User: The target is the CXXX repeat peptide modification system protein from Bacillota: MNVKKIGKVNIGEKRAMEKIYNKRAALDELIFTICKESSPELYKKVSDDLNNAINEYNNWWKNISEKYNWIIGKDEYLILDFNTCDVIVEKLNSCENKI

The starting binder is a nanobody, numbered sequentially: QVQLQESGGGLVQAGGSLRLSCAASERLRMIDYMGWFRQGPGKEREFAAAIEWIKGDTYYADSVKGRFTISRDNDKNTVYLQMNSLKPDDTAVYYCAALRKKYGASGPGDGISDYWGQGTQVTVSS

Modelled complex:
Amino acid sequence: MNVKKIGKVNIGEKRAMEKIYNKRAALDELIFTICKESSPELYKKVSDDLNNAINEYNNWWKNISEKYNWIIGKDEYLILDFNTCDVIVEKLNSCENKI
Amino acid sequence: QVQLQESGGGLVQAGGSLRLSCAASERLRMIDYMGWFRQGPGKEREFAAAIEWIKGDTYYADSVKGRFTISRDNDKNTVYLQMNSLKPDDTAVYYCAALRKKYGASGPGDGISDYWGQGTQVTVSS
């Protein structure tokens, strides 16, 4: 297996991200069903909620990486596997970038 | 599968303007930014501009700030790059990308690039 694992989160940490991910995904789907011109106040409310969920999503990664003292290279990023709770390192813009 | 298609490239004289467009083949999901990168002859691909897909805040490389303007139309799944006061150094293939925010990155230029376009050539003659 060529997967580069940097660590693992506990089940509580995984469930916290799962909730955040599901909230962000739901709001991401919702906002594109709203006609901004005919429902501008609803659009703004959902947009604000989506931005908050995006912040929660990114803050989870910040908090988790700081907790576990994970340090990755500039050309790397982290992925959480919800099934295994494994945290995997991937390369950013590898030389085999598939466009 | 989402595909990004750039258009609007071409040949222009120094001091001129071009407007690039990038259309996604379907609605983009779970992205943070749409942006433009460019690769000049013999150079590495570099960040040019990005826009937060939902909030709309904009980011520019120092080399293009004040001359380029990025905008978006979420309903059309399209991002635009207005390029004014073009210089020969702006000659490059311009790539559209959809990006996710990366922990530790200073900005969208270091984001996670989920989708890339094929590129459109911009040539600025002296």

Model: All structures and binding outcomes here are computed predictions, not laboratory measurements.

User: The first step is Lys101Tyr, in the binder's CDR3. What happens?

Model: The modelled interface deteriorates sharply. Lys101 rests against the target's Asn58, whereas the tyrosine variant cannot be placed reliably. A rigid ring may not fit where a flexible chain does.

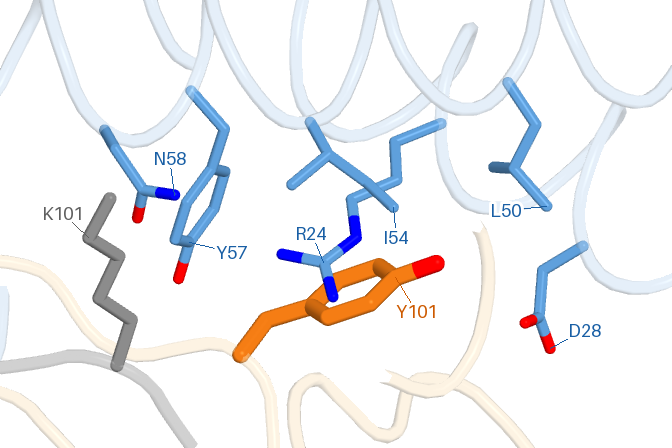
Lys101Tyr overlaid on the earlier pose near target Ile54 and Asn58, with the old side chain gray, the new one orange and target residues blue. Throughout, dashed lines are the polar contacts of just the one model drawn; a bond that most other predictions lack is treated as absent in the text.

User: What about Ile31Phe, in CDR1?

Model: It causes a large deterioration, with no dependable binding position predicted. The isoleucine only grazes the target's Arg24, so direct contacts explain little.

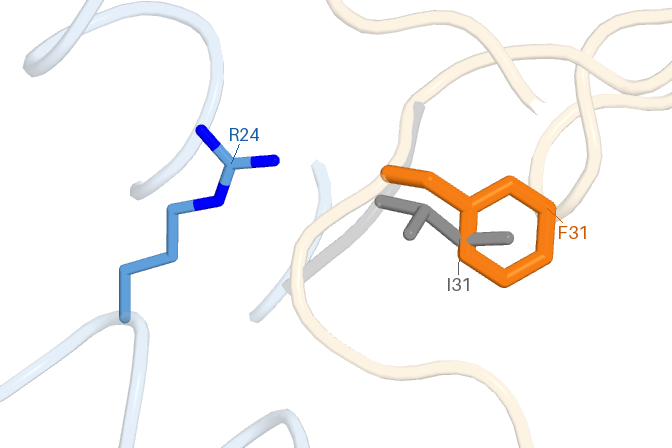
Ile31Phe beside target Arg24.

User: And Leu28His, in the same loop?

Model: Again the modelled interface deteriorates badly. Leu28 just brushes the target's Asp28 and Phe32, yet histidine leaves the pose uncertain. Perhaps leucine helps shape the loop.

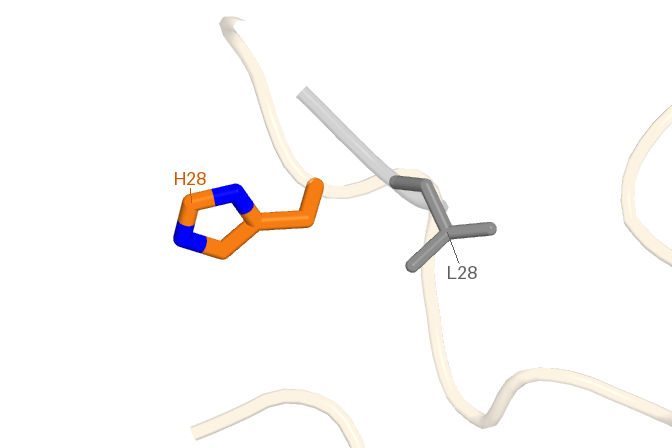
Leu28His overlaid on the earlier pose, with no target residue close enough to show.

User: How does Ile112Tyr in CDR3 fare?

Model: The modelled interface deteriorates. Both side chains lie against the target's Tyr77 and Leu92, so the larger ring gains no partner, and the binder's Ile54 loses touch with the target's Ile31.

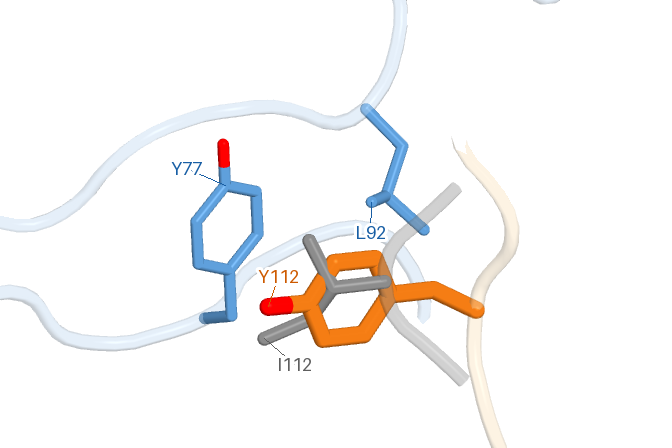
Ile112Tyr with target Tyr77 and Leu92.

User: Suppose Leu28Glu is paired with Arg100Phe in CDR3?

Model: The deterioration is severe, and no convincing pose emerges. Both original residues are peripheral, with Arg100 only skimming the target's Tyr77. Glutamate might be repelled by the target's Asp28, but either swap could be responsible.

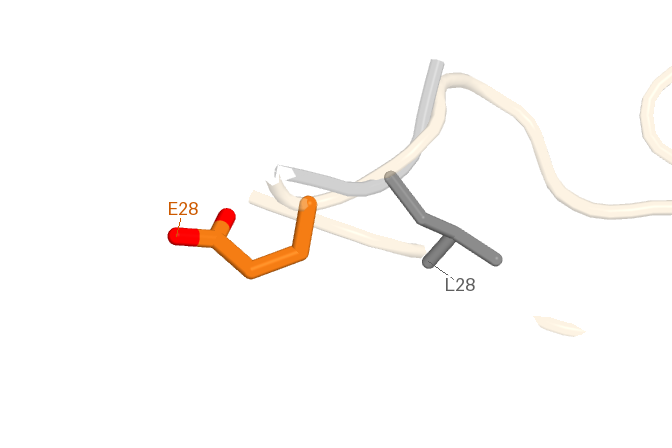
Leu28Glu overlaid on the earlier pose, with no target residue in range.

User: What does Ile112Leu do?

Model: The modelled interface deteriorates greatly. Leucine still meets the target's Tyr77 and Leu92, but the binder shifts. Its Lys102 loses a hydrogen bond to the backbone of target Lys74, and its Ile54 leaves target Ile31. Since tyrosine also falls short, isoleucine's particular shape seems to matter.

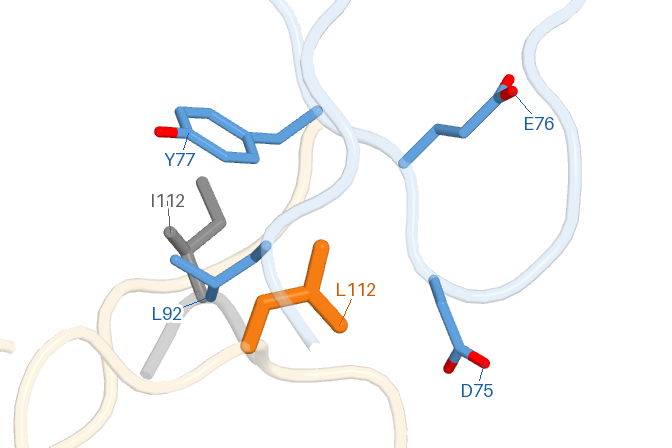
Ile112Leu against target Tyr77 and Leu92.

User: And Lys102Glu, also in CDR3?

Model: A steep deterioration follows, leaving no trustworthy pose. Lys102 lies along the target's Tyr77 and hydrogen-bonds to the backbone of its Lys74 and Glu76. Glutamate cannot donate such bonds to carbonyl oxygens, which probably explains the loss.

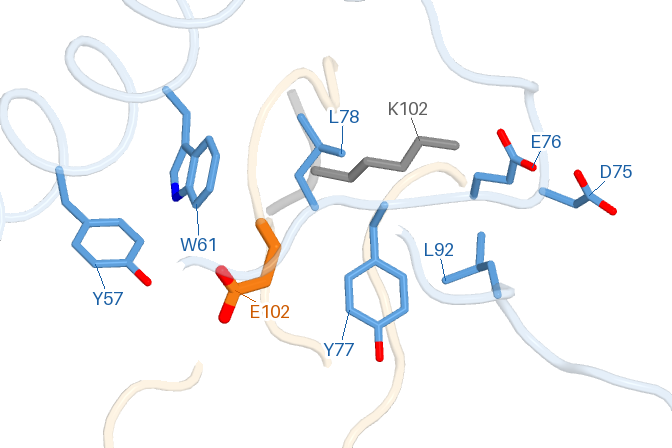
Lys102Glu overlaid on the earlier pose near target Glu76 and Tyr77.

User: What about Tyr103Asn with Ser113Ile, both in CDR3?

Model: The modelled interface improves, making this the best design so far. Tyr103 leans on the target's Trp61, Lys62 and Ser65. The smaller asparagine keeps Trp61 and reaches Leu78, hydrogen-bonding to its backbone. The binder's Lys102 adds a backbone bond to target Gly73, although its Ile54 loses target Ile31. Position 113 only brushes target Asn93 either way. This step cannot divide the credit between the swaps.

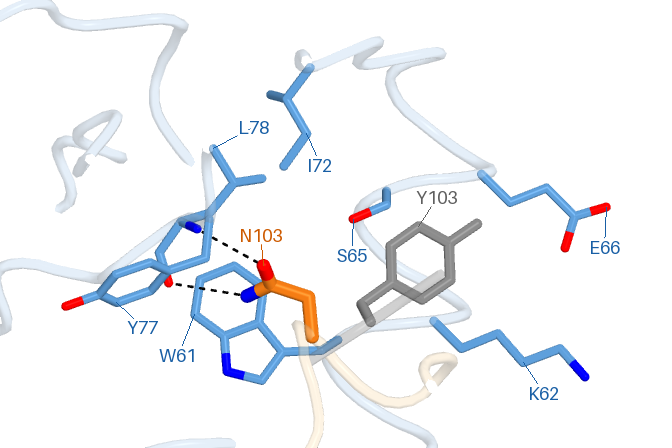
Tyr103Asn among target Trp61, Lys62, Ser65 and Leu78.

User: Building on that design, what does Ile113Thr do?

Model: It makes the modelled interface deteriorate. The faint contact with the target's Asn93 goes and the binder shifts, even though this removes a like-charge encounter between binder Asp75 and target Glu37. Isoleucine is favored over threonine, but the contacts hardly explain why.

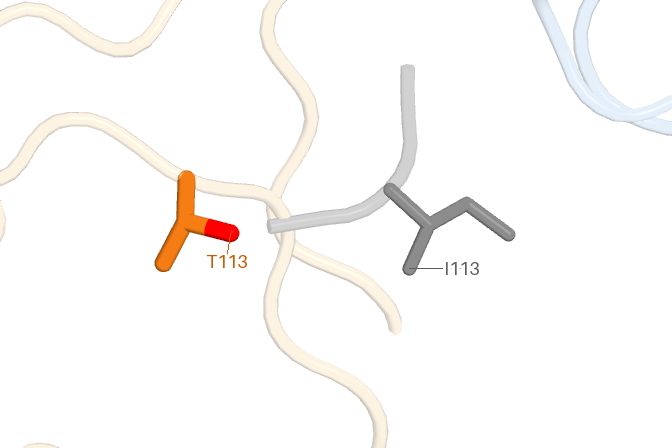
Ile113Thr with the old binder overlaid on the new pose and no target residue in range.

User: How about Ile54Asn, in the binder's CDR2?

Model: With this swap the modelled interface improves, and it becomes the best design so far. Isoleucine offers only nonpolar contact with the target's Leu50. Asparagine keeps that while hydrogen-bonding to the target's Asn51 and Ser47 backbone, so a small amide appears to suit this partly polar helix face. The binder's Lys55 also settles against Asn51, and its framework Arg45 forms a salt bridge with target Glu96.

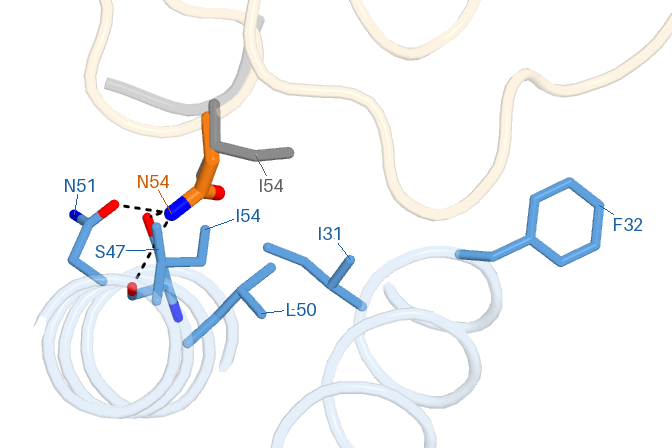
Ile54Asn beside target Ser47, Leu50 and Asn51.

User: From there, what happens with Asn103Leu?

Model: The modelled interface deteriorates. Asn103 now sits against the target's Tyr77 and Leu78, bonding to the latter's backbone. Leucine is similar in size but has no polar group, and it lies against target Trp61 and Lys62 instead. The binder's Arg45 salt bridge and its Lys102 bond to target Gly73 also disappear.

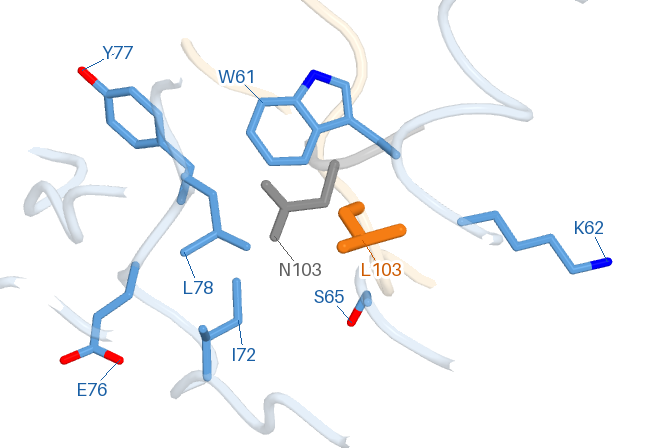
Asn103Leu near target Trp61, Lys62, Tyr77 and Leu78.

User: And Asp32Val in CDR1, together with Ile112Leu?

Model: Here the deterioration is large, and the binder finds no credible placement. Valine cannot keep Asp32's salt bridge to the target's Arg24. However, Ile112Leu, at the target's Tyr77 and Leu92, is damaging alone in an earlier design, so valine's share is unclear.

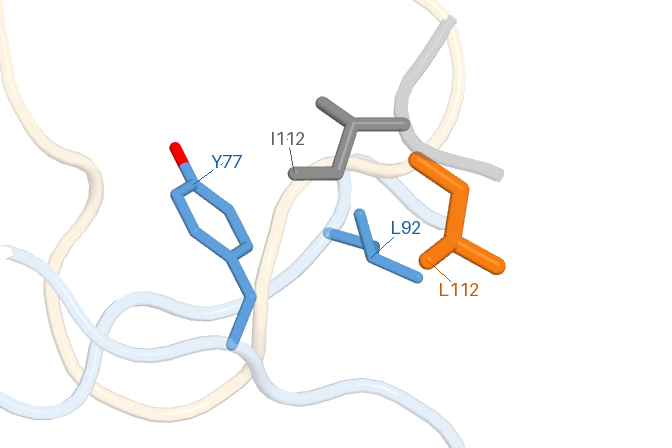
Ile112Leu overlaid on the earlier pose by target Tyr77 and Leu92.

User: What does Asn103Lys give?

Model: It gives a major deterioration of the modelled interface. The binder shifts, and lysine ends up against the target's Tyr21 and Phe82, without the bond to Leu78. The binder's Arg45 and Lys55 lose their partners too. Of the four residues tried here, only asparagine makes that backbone bond, suggesting the site needs a short polar side chain.

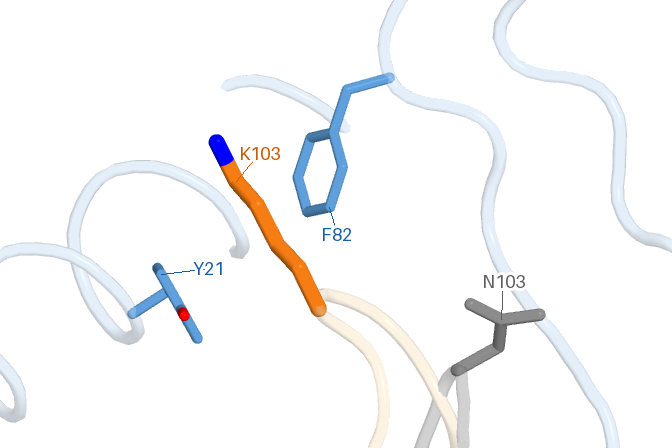
Asn103Lys near target Tyr21 and Phe82, with the old binder overlaid on the new pose.

User: How does Arg27Gln in CDR1 turn out?

Model: The modelled interface deteriorates heavily. Arg27 forms salt bridges with the target's Asp28 and Glu29, bonds to Asp28's backbone and lies on Phe32. Neutral glutamine keeps only Phe32, so this acidic patch likely needs a positive charge. The binder also moves, breaking its Arg45 salt bridge while separating its Asp75 from target Glu37.

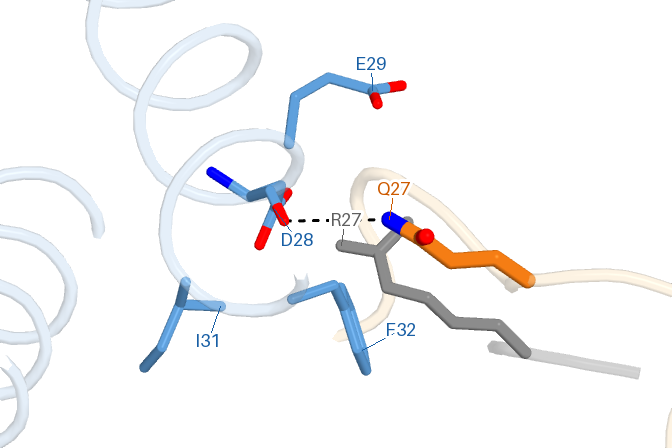
Arg27Gln with target Asp28, Glu29 and Phe32.

User: What about Asn54Met combined with Lys102Ile?

Model: Together they bring a large deterioration. Methionine touches the target's Ile31 and Leu50 but gives up the bonds to Ser47 and Asn51. Isoleucine loses lysine's backbone bonds and Tyr77 contact, merely grazing the target's Lys74 and Glu76. The pose shifts and the binder's Arg45 salt bridge goes. Both swaps remove hydrogen bonds, so either may contribute.

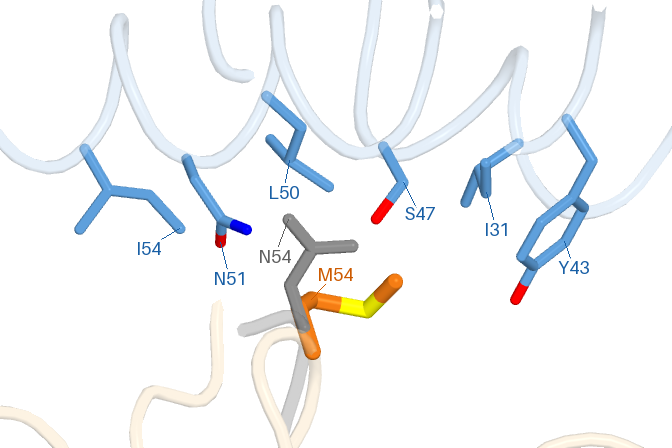
Asn54Met near target Ile31, Ser47, Leu50 and Asn51.

User: And Met30Asn in CDR1, with Gly104Leu in CDR3?

Model: The modelled interface deteriorates drastically, with no reliable pose. Met30 nestles among the target's Tyr21, Arg24, Ala25 and Asp28, and its backbone bonds to Asp28. Gly104 skims the target's Asn58, Trp61 and Lys62. Asparagine may underfill the first site, or leucine may crowd the second.

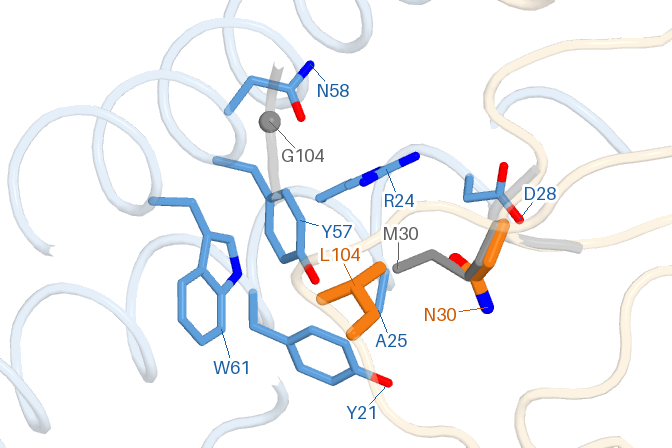
Met30Asn and Gly104Leu overlaid on the earlier pose near target Tyr21, Arg24, Asn58 and Trp61.

User: What happens with Ile31Leu plus Asp32Asn?

Model: A sharp deterioration leaves the binder's placement uncertain. Asparagine keeps Asp32's shape but lacks the charge that pairs with the target's Arg24. That is a plausible cause, though the binder's Ile31, which only grazes Arg24, also proves sensitive when changed to phenylalanine.

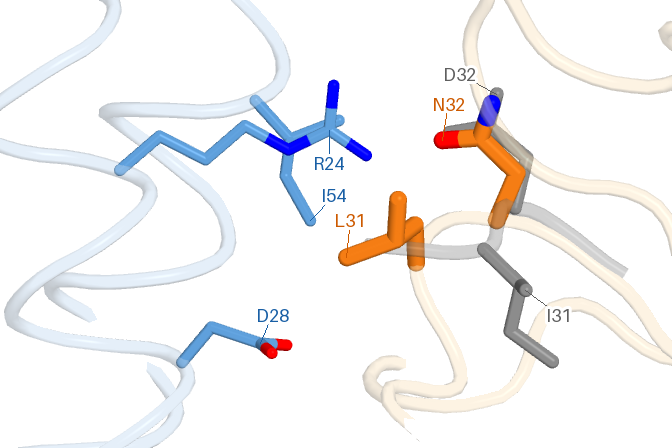
Ile31Leu and Asp32Asn overlaid on the earlier pose near target Arg24 and Asp28.

User: And Asp32Leu with Asn54Lys?

Model: The modelled interface deteriorates severely, and no well-defined complex is predicted. Leucine cannot form the salt bridge to the target's Arg24, while lysine may be too long to reproduce asparagine's bonds to target Ser47 and Asn51. Their effects cannot be separated.

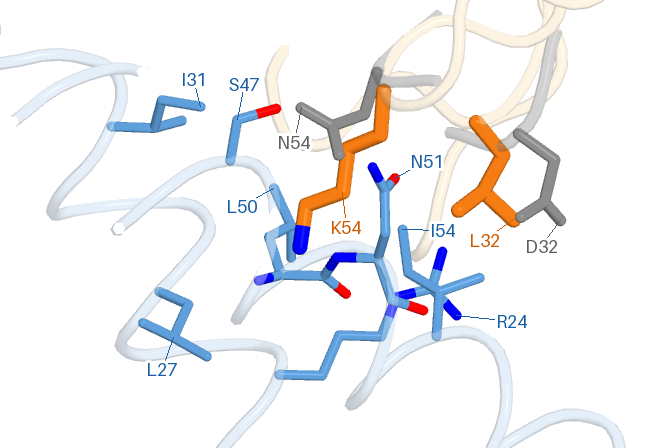
Asp32Leu and Asn54Lys overlaid on the earlier pose near target Arg24, Ser47 and Asn51.

User: Which design is best overall?

Model: It is the one carrying Ile54Asn, Tyr103Asn and Ser113Ile. Its modelled interface improves on the start, though the prediction is only moderately confident.

Its sequence is: QVQLQESGGGLVQAGGSLRLSCAASERLRMIDYMGWFRQGPGKEREFAAAIEWNKGDTYYADSVKGRFTISRDNDKNTVYLQMNSLKPDDTAVYYCAALRKKNGASGPGDGIIDYWGQGTQVTVSS

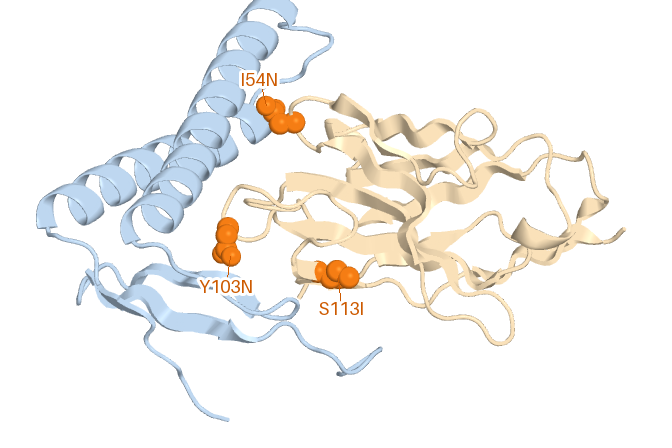
The final complex, with the target pale blue, the binder pale orange and the changed side chains as orange spheres.

User: What does this target want from a binder?

Model: In CDR1, the predictions favor positive charge facing the target's Asp28 and Glu29, supplied by Arg27, with Arg29 also reaching Glu29. They also support keeping Met30's long nonpolar chain by target Tyr21 and Asp32's negative charge by target Arg24, although those two are only changed in paired swaps.

In CDR2 and CDR3, they favor hydrogen bonding, much of it to exposed target backbone: Asn54 to Ser47 and Asn51, Lys102 to Gly73, Lys74 and Glu76, and Asn103 to Leu78. Isoleucine is preferred at binder position 112, against the target's Tyr77 and Leu92, and over threonine at 113.

The predictions argue against neutralizing the binder's Arg27, reversing Lys102's charge, trading Asn54 or Asn103 for nonpolar residues or lysine, and putting aromatic rings at 28, 31, 101 or 112. Even lightly contacting binder residues such as Leu28 and Ile31 appear best left in place.